# Side-chain choices in a minibinder for nucleoside diphosphate kinase

The surface covered by this minibinder lay across several helices and loops of nucleoside diphosphate kinase from Nosematidae, where aromatic and aliphatic side chains sat among charged ones. The 82-residue binder met it mainly through its second helix, with further contacts from its first and third.

Target sequence: MSERTFVMIKPEGAQRNIVGQIISRFERKGLVLKNIKSMIPDVGLVEKHYTHLKDKPFFNDLVSHLSSGLVICMIWEGYKAVEVCRKIIGLTDPLQAPIGSIRGDFAVNVDFNVIHGSDSVENAEKEISLWYGE

Starting binder sequence: SKYARAARRAARLFRRVLEMIEEEDKEYISYLANQIMEDLGAETERGGRRAMAKLRKVEKFLEDNGMYAEAAEAREIIEMLQ

Predicted complex (target, then binder):
């Protein structure tokens, strides 16, 4: 069975024109898109997603934020899907990419961590089960 | 403008901080950073006040983690916005 991973574009990312770029990059690496959906997640779902952070003082801020707007969920499948997706997500970090934003206007496009990718095969399957009801 | 100068300093601060902190804390700092940059990008006093409130959260996080030089930079940025 081929490896699966969960990718989620957070509300900030969904409002930017990166969805198509991400999909194209994953496909060029030989990954297959198995599912894509948009949703506004309820608080309970987000709390389960962030359960590993429940004891952090910022937990409620994160839950409130992720449940505040549209997210785009995706399931990708392929060889080393978890690792490949995380590498591509890291390459889309605006701090690494925006060489042309030195014009002195505030168009410093600083989008930190606007795309989530599962960090292990085990967590990928847990996140797919959570977000897709498997 | 002071908002643009604050934004440039804040972006440099966030790059340093995100390289230094633990992975599970990056989610929170990234969230605050994105909001601060958006607030400052508005170039308004209201945006500045919202950014200052969030920068105080960054400052506290940094102090709680013993990152005192970085916390001091966050405070200097707050003072630029006042």
């Amino acid at each position: 069975m081929s490896e699966r991973t969960f990718v989620m574009i957070k509300p900030e990312g969904a409002q930017r024109n990166i969805v198509g770029q991400i999909i194209s990059r994953f496909e060029r690496k030989g990954l297959v898109l198995k599912n894509i959906k948009s949703m506004i997640p309820d608080v309970g779902l987000v709390e389960k997603h962030y359960t590993h952070l429940k004891d952090k003082p910022f937990f409620n801020d994160l839950v409130s934020h992720l449940s505040s707007g549209l997210v785009i969920c995706m399931i990708w499948e392929g060889y080393k899907a978890v690792e490949v997706c995380r590498k591509i997500i890291g390459l889309t970090d605006p701090l690494q990419a925006p060489i042309g934003s030195i014009r002195g206007d505030f168009a410093v496009n600083v989008d930190f961590n606007v795309i989530h990718g599962s960090d292990s095969v085990e967590n990928a399957e847990k996140e797919i089960s959570l977000w897709y009801g498997e | 403008s002071k908002y643009a100068r604050a934004a440039r300093r804040a972006a440099r601060l966030f790059r340093r901080v995100l390289e230094m902190i633990e992975e599970e804390d990056k989610e929170y700092i990234s969230y605050l950073a994105n909001q601060i940059m958006e607030d400052l990008g508005a170039e308004t006093e209201r945006g500045g006040r919202r950014a200052m409130a969030k920068l105080r959260k960054v400052e506290k996080f940094l102090e709680d983690n013993g990152m005192y030089a970085e916390a001091a930079e966050a405070r200097e940025i707050i003072e630029m916005l006042q």

All structures and outcomes described here were computed, and none was confirmed by experiment. Each step made one substitution in the working design, the best variant up to that point.

## Helix 2 and the middle of the interface

Step 1 changed binder Asp25, which formed a salt bridge with target Lys56, to Glu. The predicted stability of the complex was about the same, so Asp stayed. Glu rested against target Phe58 instead, and that contact may have offset the lost bridge.

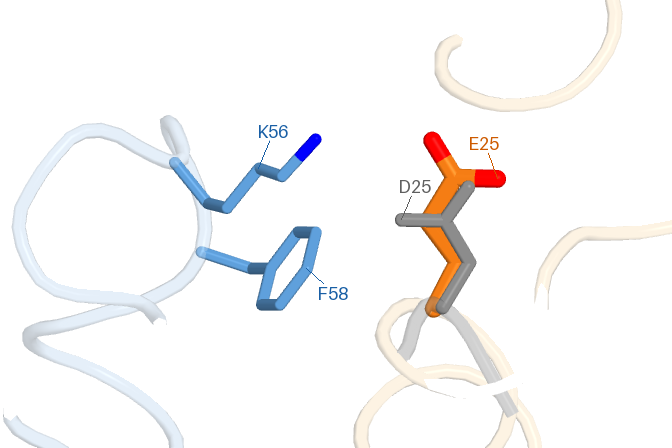
Binder Asp25 to Glu beside target Lys56 and Phe58, with the old side chain in gray, the new one in orange and target residues in blue. These views use one predicted model apiece and draw its polar contacts as dashes; only those that persist from model to model count as bonds in the text.

Step 2 tested the same bridge to target Lys56 by changing binder Asp25 to Thr. This variant was expected to bind about as well and was set aside. Thr also traded the bridge for contact with target Phe58, suggesting that the charge was dispensable in this background.

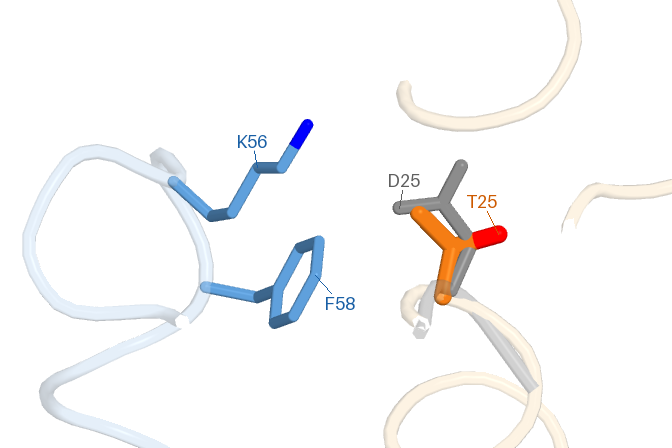
Binder Asp25 to Thr, with target Lys56 and Phe58.

In step 3, binder Ser30, lying against target Phe112 and Asn113, became Ala. No appreciable change in binding was predicted, and Ser remained. Ala touched only Phe112, so the serine hydroxyl probably contributed little.

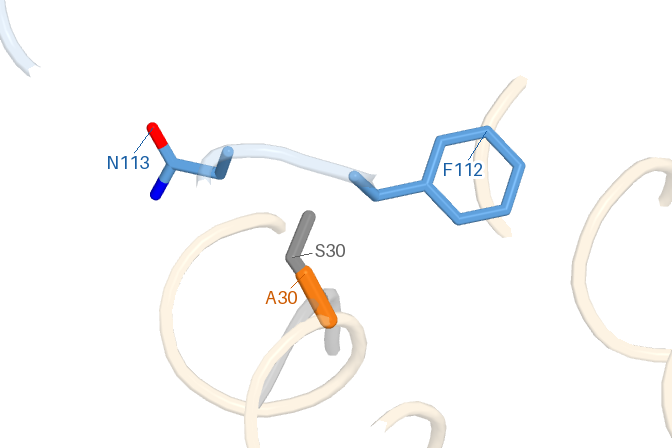
Binder Ser30 to Ala, with target Phe112 and Asn113.

Step 4 changed binder Tyr31 to Met, replacing a ring that leaned on Leu62 and His65 in a target helix. The substitution was predicted to stabilize the complex greatly and entered the working design. Met kept both contacts and reached target Asp61, while binder Gln35 gained a hydrogen bond to His65. A flexible, unbranched chain probably followed this surface more closely than a rigid ring could.

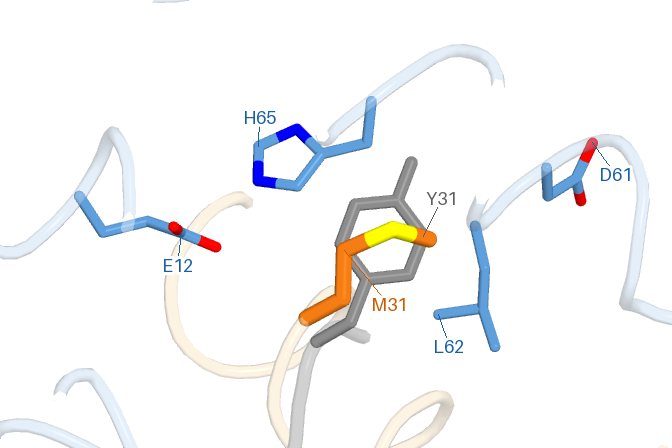
Binder Tyr31 to Met, with target Glu12, Asp61, Leu62 and His65.

Step 5 took binder Met31, in contact with target Asp61, Leu62 and His65, to Phe. The result was expected to be a far weaker binder, so Met stayed. Phe touched only His65. Since both aromatic residues fared poorly, the likely difficulty was the ring itself rather than the tyrosine hydroxyl.

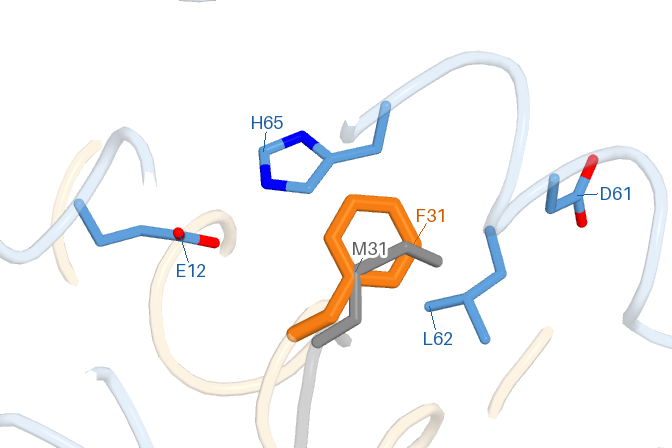
Binder Met31 to Phe, with target Glu12, Asp61, Leu62 and His65.

Step 6 changed binder Glu27 to Asp. On the target, Glu had formed a salt bridge with Lys10, hydrogen-bonded to Tyr50 and Asn113, and lain against Tyr50 and Leu62. The variant was expected to be a stronger binder and became the working design. Asp preserved all of these except the bond to Asn113. Binder Ser30 picked up contact with that residue, while binder Tyr28 lost contact with target Asp61. The shorter acid may have held its charge near Lys10 at less cost in flexibility, although the contacts alone did not explain the gain.

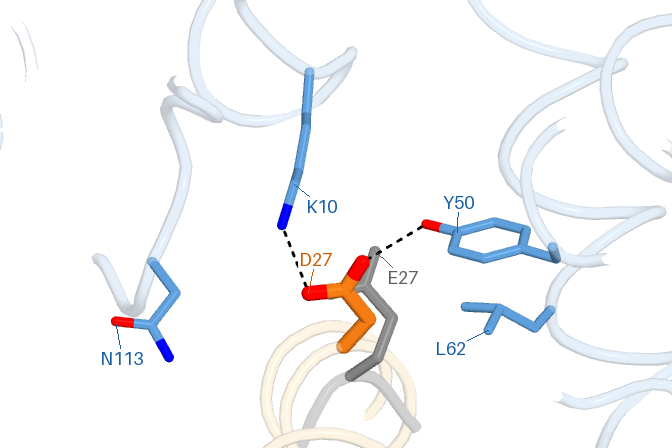
Binder Glu27 to Asp, with target Lys10, Tyr50, Leu62 and Asn113.

## The rim and the flanking helices

Step 7 changed binder Glu38 to Ile, farther along helix 2, where Glu had no lasting contact with the target. Ile was predicted to destabilize the complex and was rejected. It made no persistent contact either, leaving the cause unclear.

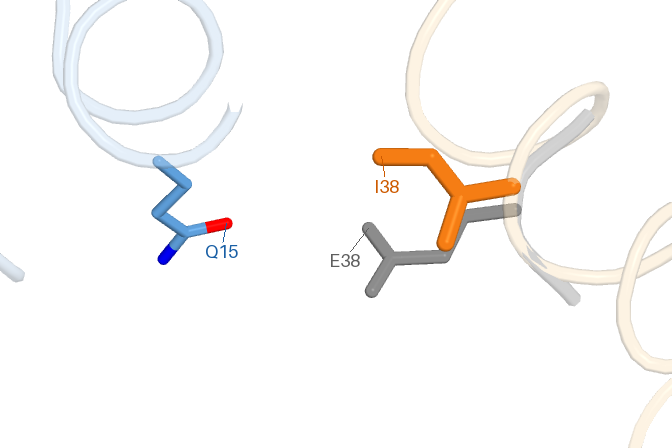
Binder Glu38 to Ile, with target Gln15.

On helix 1, step 8 changed binder Ala4, which only grazed target Val108, to Met. Expected binding was essentially unaltered, and Ala was kept. The longer side chain found no steady partner, which probably explained its lack of effect.

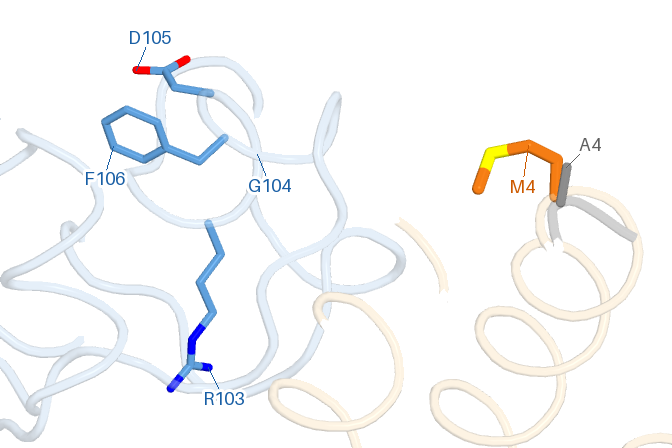
Binder Ala4 to Met, with target Arg103, Gly104, Asp105 and Phe106.

Step 9 changed binder Lys57 to Tyr on helix 3, where Lys had formed a salt bridge with target Asp61. A weaker binder was expected, so Lys stayed. Tyr did not engage the target consistently. Elsewhere, binder Asn34 gained contact with target Asp111, and binder Glu24 lost contact with target Leu53. The missing charge pair was the likeliest cause.

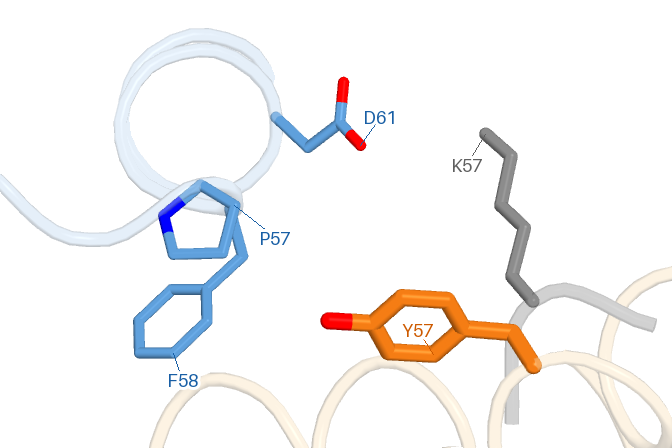
Binder Lys57 to Tyr, with target Pro57, Phe58 and Asp61.

## Charged side chains on helices 1 and 2

Step 10 changed binder Asp25 to Glu again, now in a design where Asp both paired with target Lys56 and touched target Phe58. This time the substitution was predicted to destabilize the complex, and Asp remained. Glu kept both interactions, but neighboring binder Glu24 no longer rested on Lys56. The extra length may have disturbed that neighbor while adding no new contact. A substitution that was neutral in one background thus carried a cost in another.

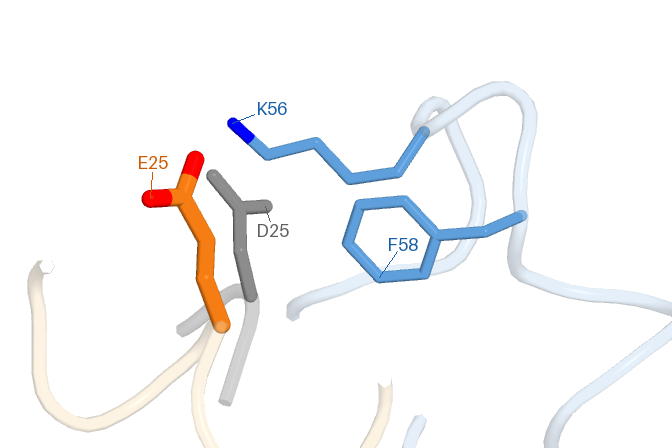
Binder Asp25 to Glu, with target Lys56 and Phe58.

Step 11 changed binder Asp27 to Leu. Asp had paired with target Lys10, hydrogen-bonded to target Tyr50, and nestled against that ring and target Leu62. The variant was expected to be a weaker binder and was dropped. Leu retained the packing but neither polar interaction. Binder Tyr28 regained contact with target Asp61, while binder Asn34 lost contact with target Glu12. Because Leu resembles Asp in shape, the loss pointed to a need for the carboxylate.

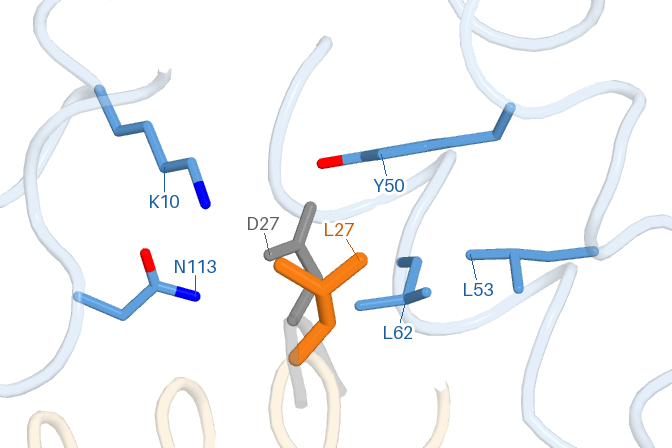
Binder Asp27 to Leu, with target Lys10, Tyr50, Leu53, Leu62 and Asn113.

In step 12, binder Arg15 on helix 1, then only brushing target Ala97, Pro98, Val110 and Phe112, became Lys. Predicted stability held about level, and Arg was retained. Lys lightly touched target Gln96 and Phe112, so one loosely engaged positive side chain apparently served as well as another.

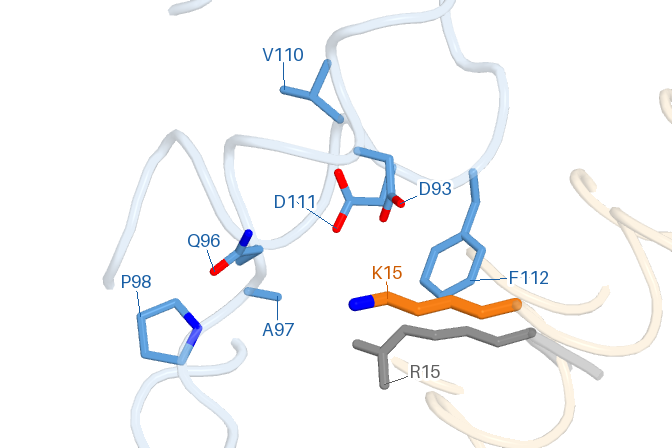
Binder Arg15 to Lys, with target residues including Gln96, Ala97, Pro98, Val110 and Phe112.

## Around the target's Asp61 helix and Phe112 loop

Step 13 changed binder Met31 to Ser, shortening the side chain that spanned target Asp61, Leu62 and His65. This was predicted to destabilize the complex severely, and Met stayed. Ser hydrogen-bonded to His65, and binder Gln35 settled against the same residue, but these gains apparently could not replace the broader packing of Met.

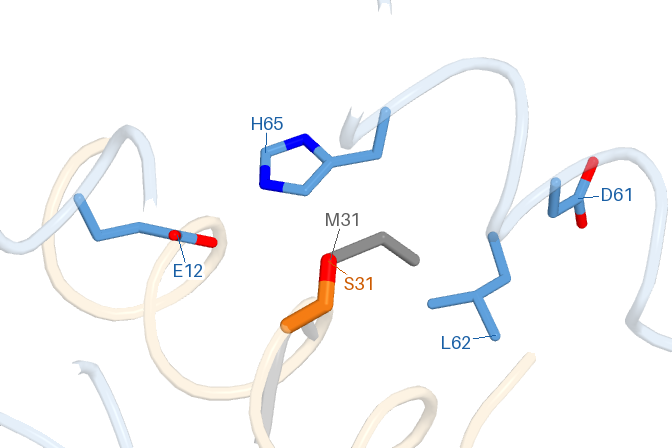
Binder Met31 to Ser, with target Glu12, Asp61, Leu62 and His65.

Step 14 took binder Lys57, the salt-bridge partner of target Asp61, to His. The variant was expected to be a weaker binder and was not kept. Like Tyr, His made no lasting target contact. Shorter than Lys and mostly uncharged at neutral pH, it was probably unable to sustain the pairing.

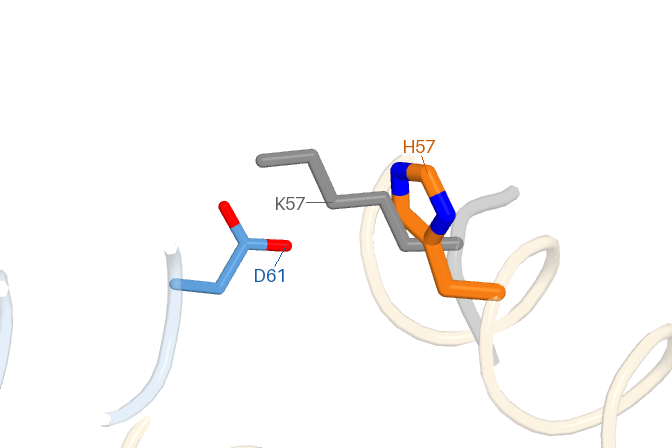
Binder Lys57 to His, with target Asp61.

Step 15 changed binder Ser30 to Asn, where Ser had lain against target Phe112 and Asn113. Asn was predicted to stabilize the complex and joined the working design. It kept both contacts and added a hydrogen bond to the backbone of Asn113. The binder also shifted on the target: its Ala11 and Met37 met target Phe112, and its Asn34 hydrogen-bonded to target Arg16. Loops often leave backbone groups free to pair with an amide, so the gain may have come from that bond, the repositioning or both.

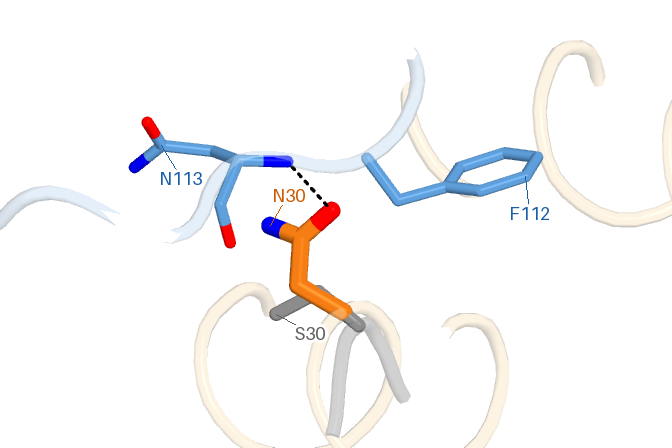
Binder Ser30 to Asn, with target Phe112 and Asn113.

In step 16, binder Gly41 on helix 2, which had no regular target partner, became Ser. Binding was expected to be much the same, so Gly remained. Ser reached target Phe106, but this peripheral contact was probably too modest to matter.

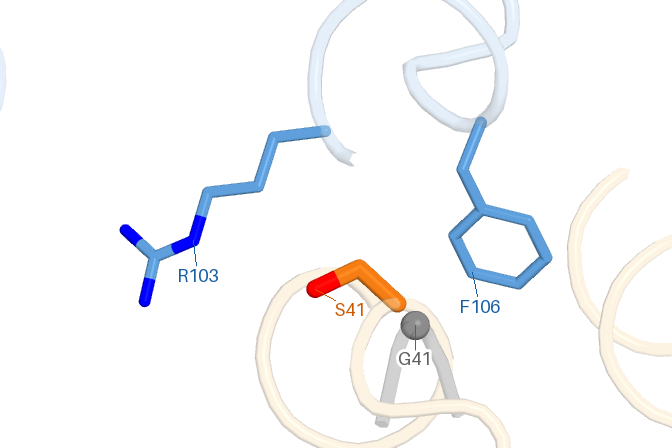
Binder Gly41 to Ser, with target Arg103 and Phe106.

Step 17 changed binder Met31, still lying across target Asp61, Leu62 and His65, to Gly. A far weaker binder was expected, and Met was retained. Gly only skimmed target Glu12 and His65. Binder Gln35 gained packing against His65, while binder Ala11 lost contact with target Phe112. Removing the side chain probably left a gap, and Gly may also have loosened the helix.

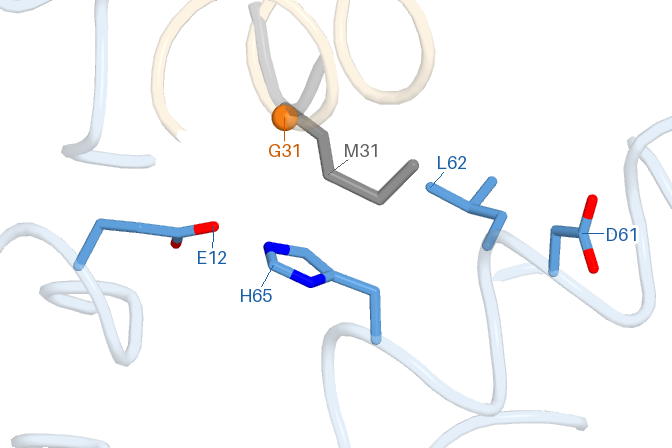
Binder Met31 to Gly, with target Glu12, Asp61, Leu62 and His65.

## The interface as a whole

The best design overall carried Tyr31 to Met, Glu27 to Asp and Ser30 to Asn. It was expected to be a far stronger binder than the starting design, and its interface was predicted with confidence.

Final binder sequence: SKYARAARRAARLFRRVLEMIEEEDKDYINMLANQIMEDLGAETERGGRRAMAKLRKVEKFLEDNGMYAEAAEAREIIEMLQ

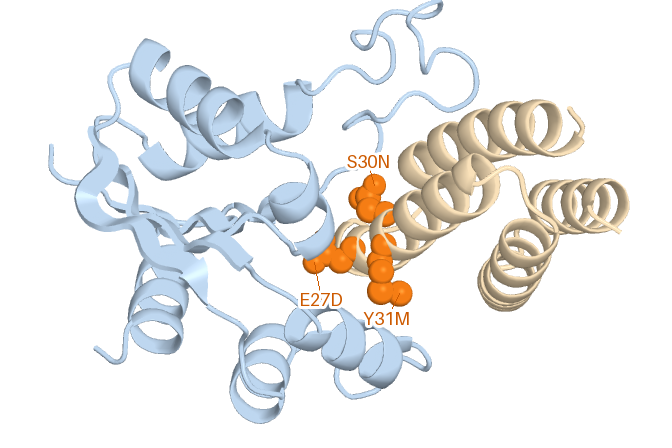
The whole final complex, with the target in pale blue, the binder in pale orange and side chains that differ from the start as orange spheres.

The predictions favored an interface carried by binder helix 2. Position 31 was the most sensitive, preferring flexible, nonpolar Met across target Asp61, Leu62 and His65. Position 27 called for an acid facing target Lys10 and Tyr50, with Asp ahead of Glu. Position 30 did best with an amide that reached the backbone of target Asn113. In support, the predictions favored binder Lys57 opposite target Asp61 and, in the later background, Asp over Glu at binder position 25 beside target Lys56.

Target Phe112 was surrounded by binder Ala11, Phe14, Arg15, Leu18, Asn30, Ala33, Asn34 and Met37, although most of these were never varied and their individual value remained unknown.

The predictions argued against aromatic or very small residues at binder position 31, against removing the charges at 27 and 57, and, for unclear reasons, against Ile at 38. The substitutions tried at binder positions 4, 15 and 41 offered no predicted advantage.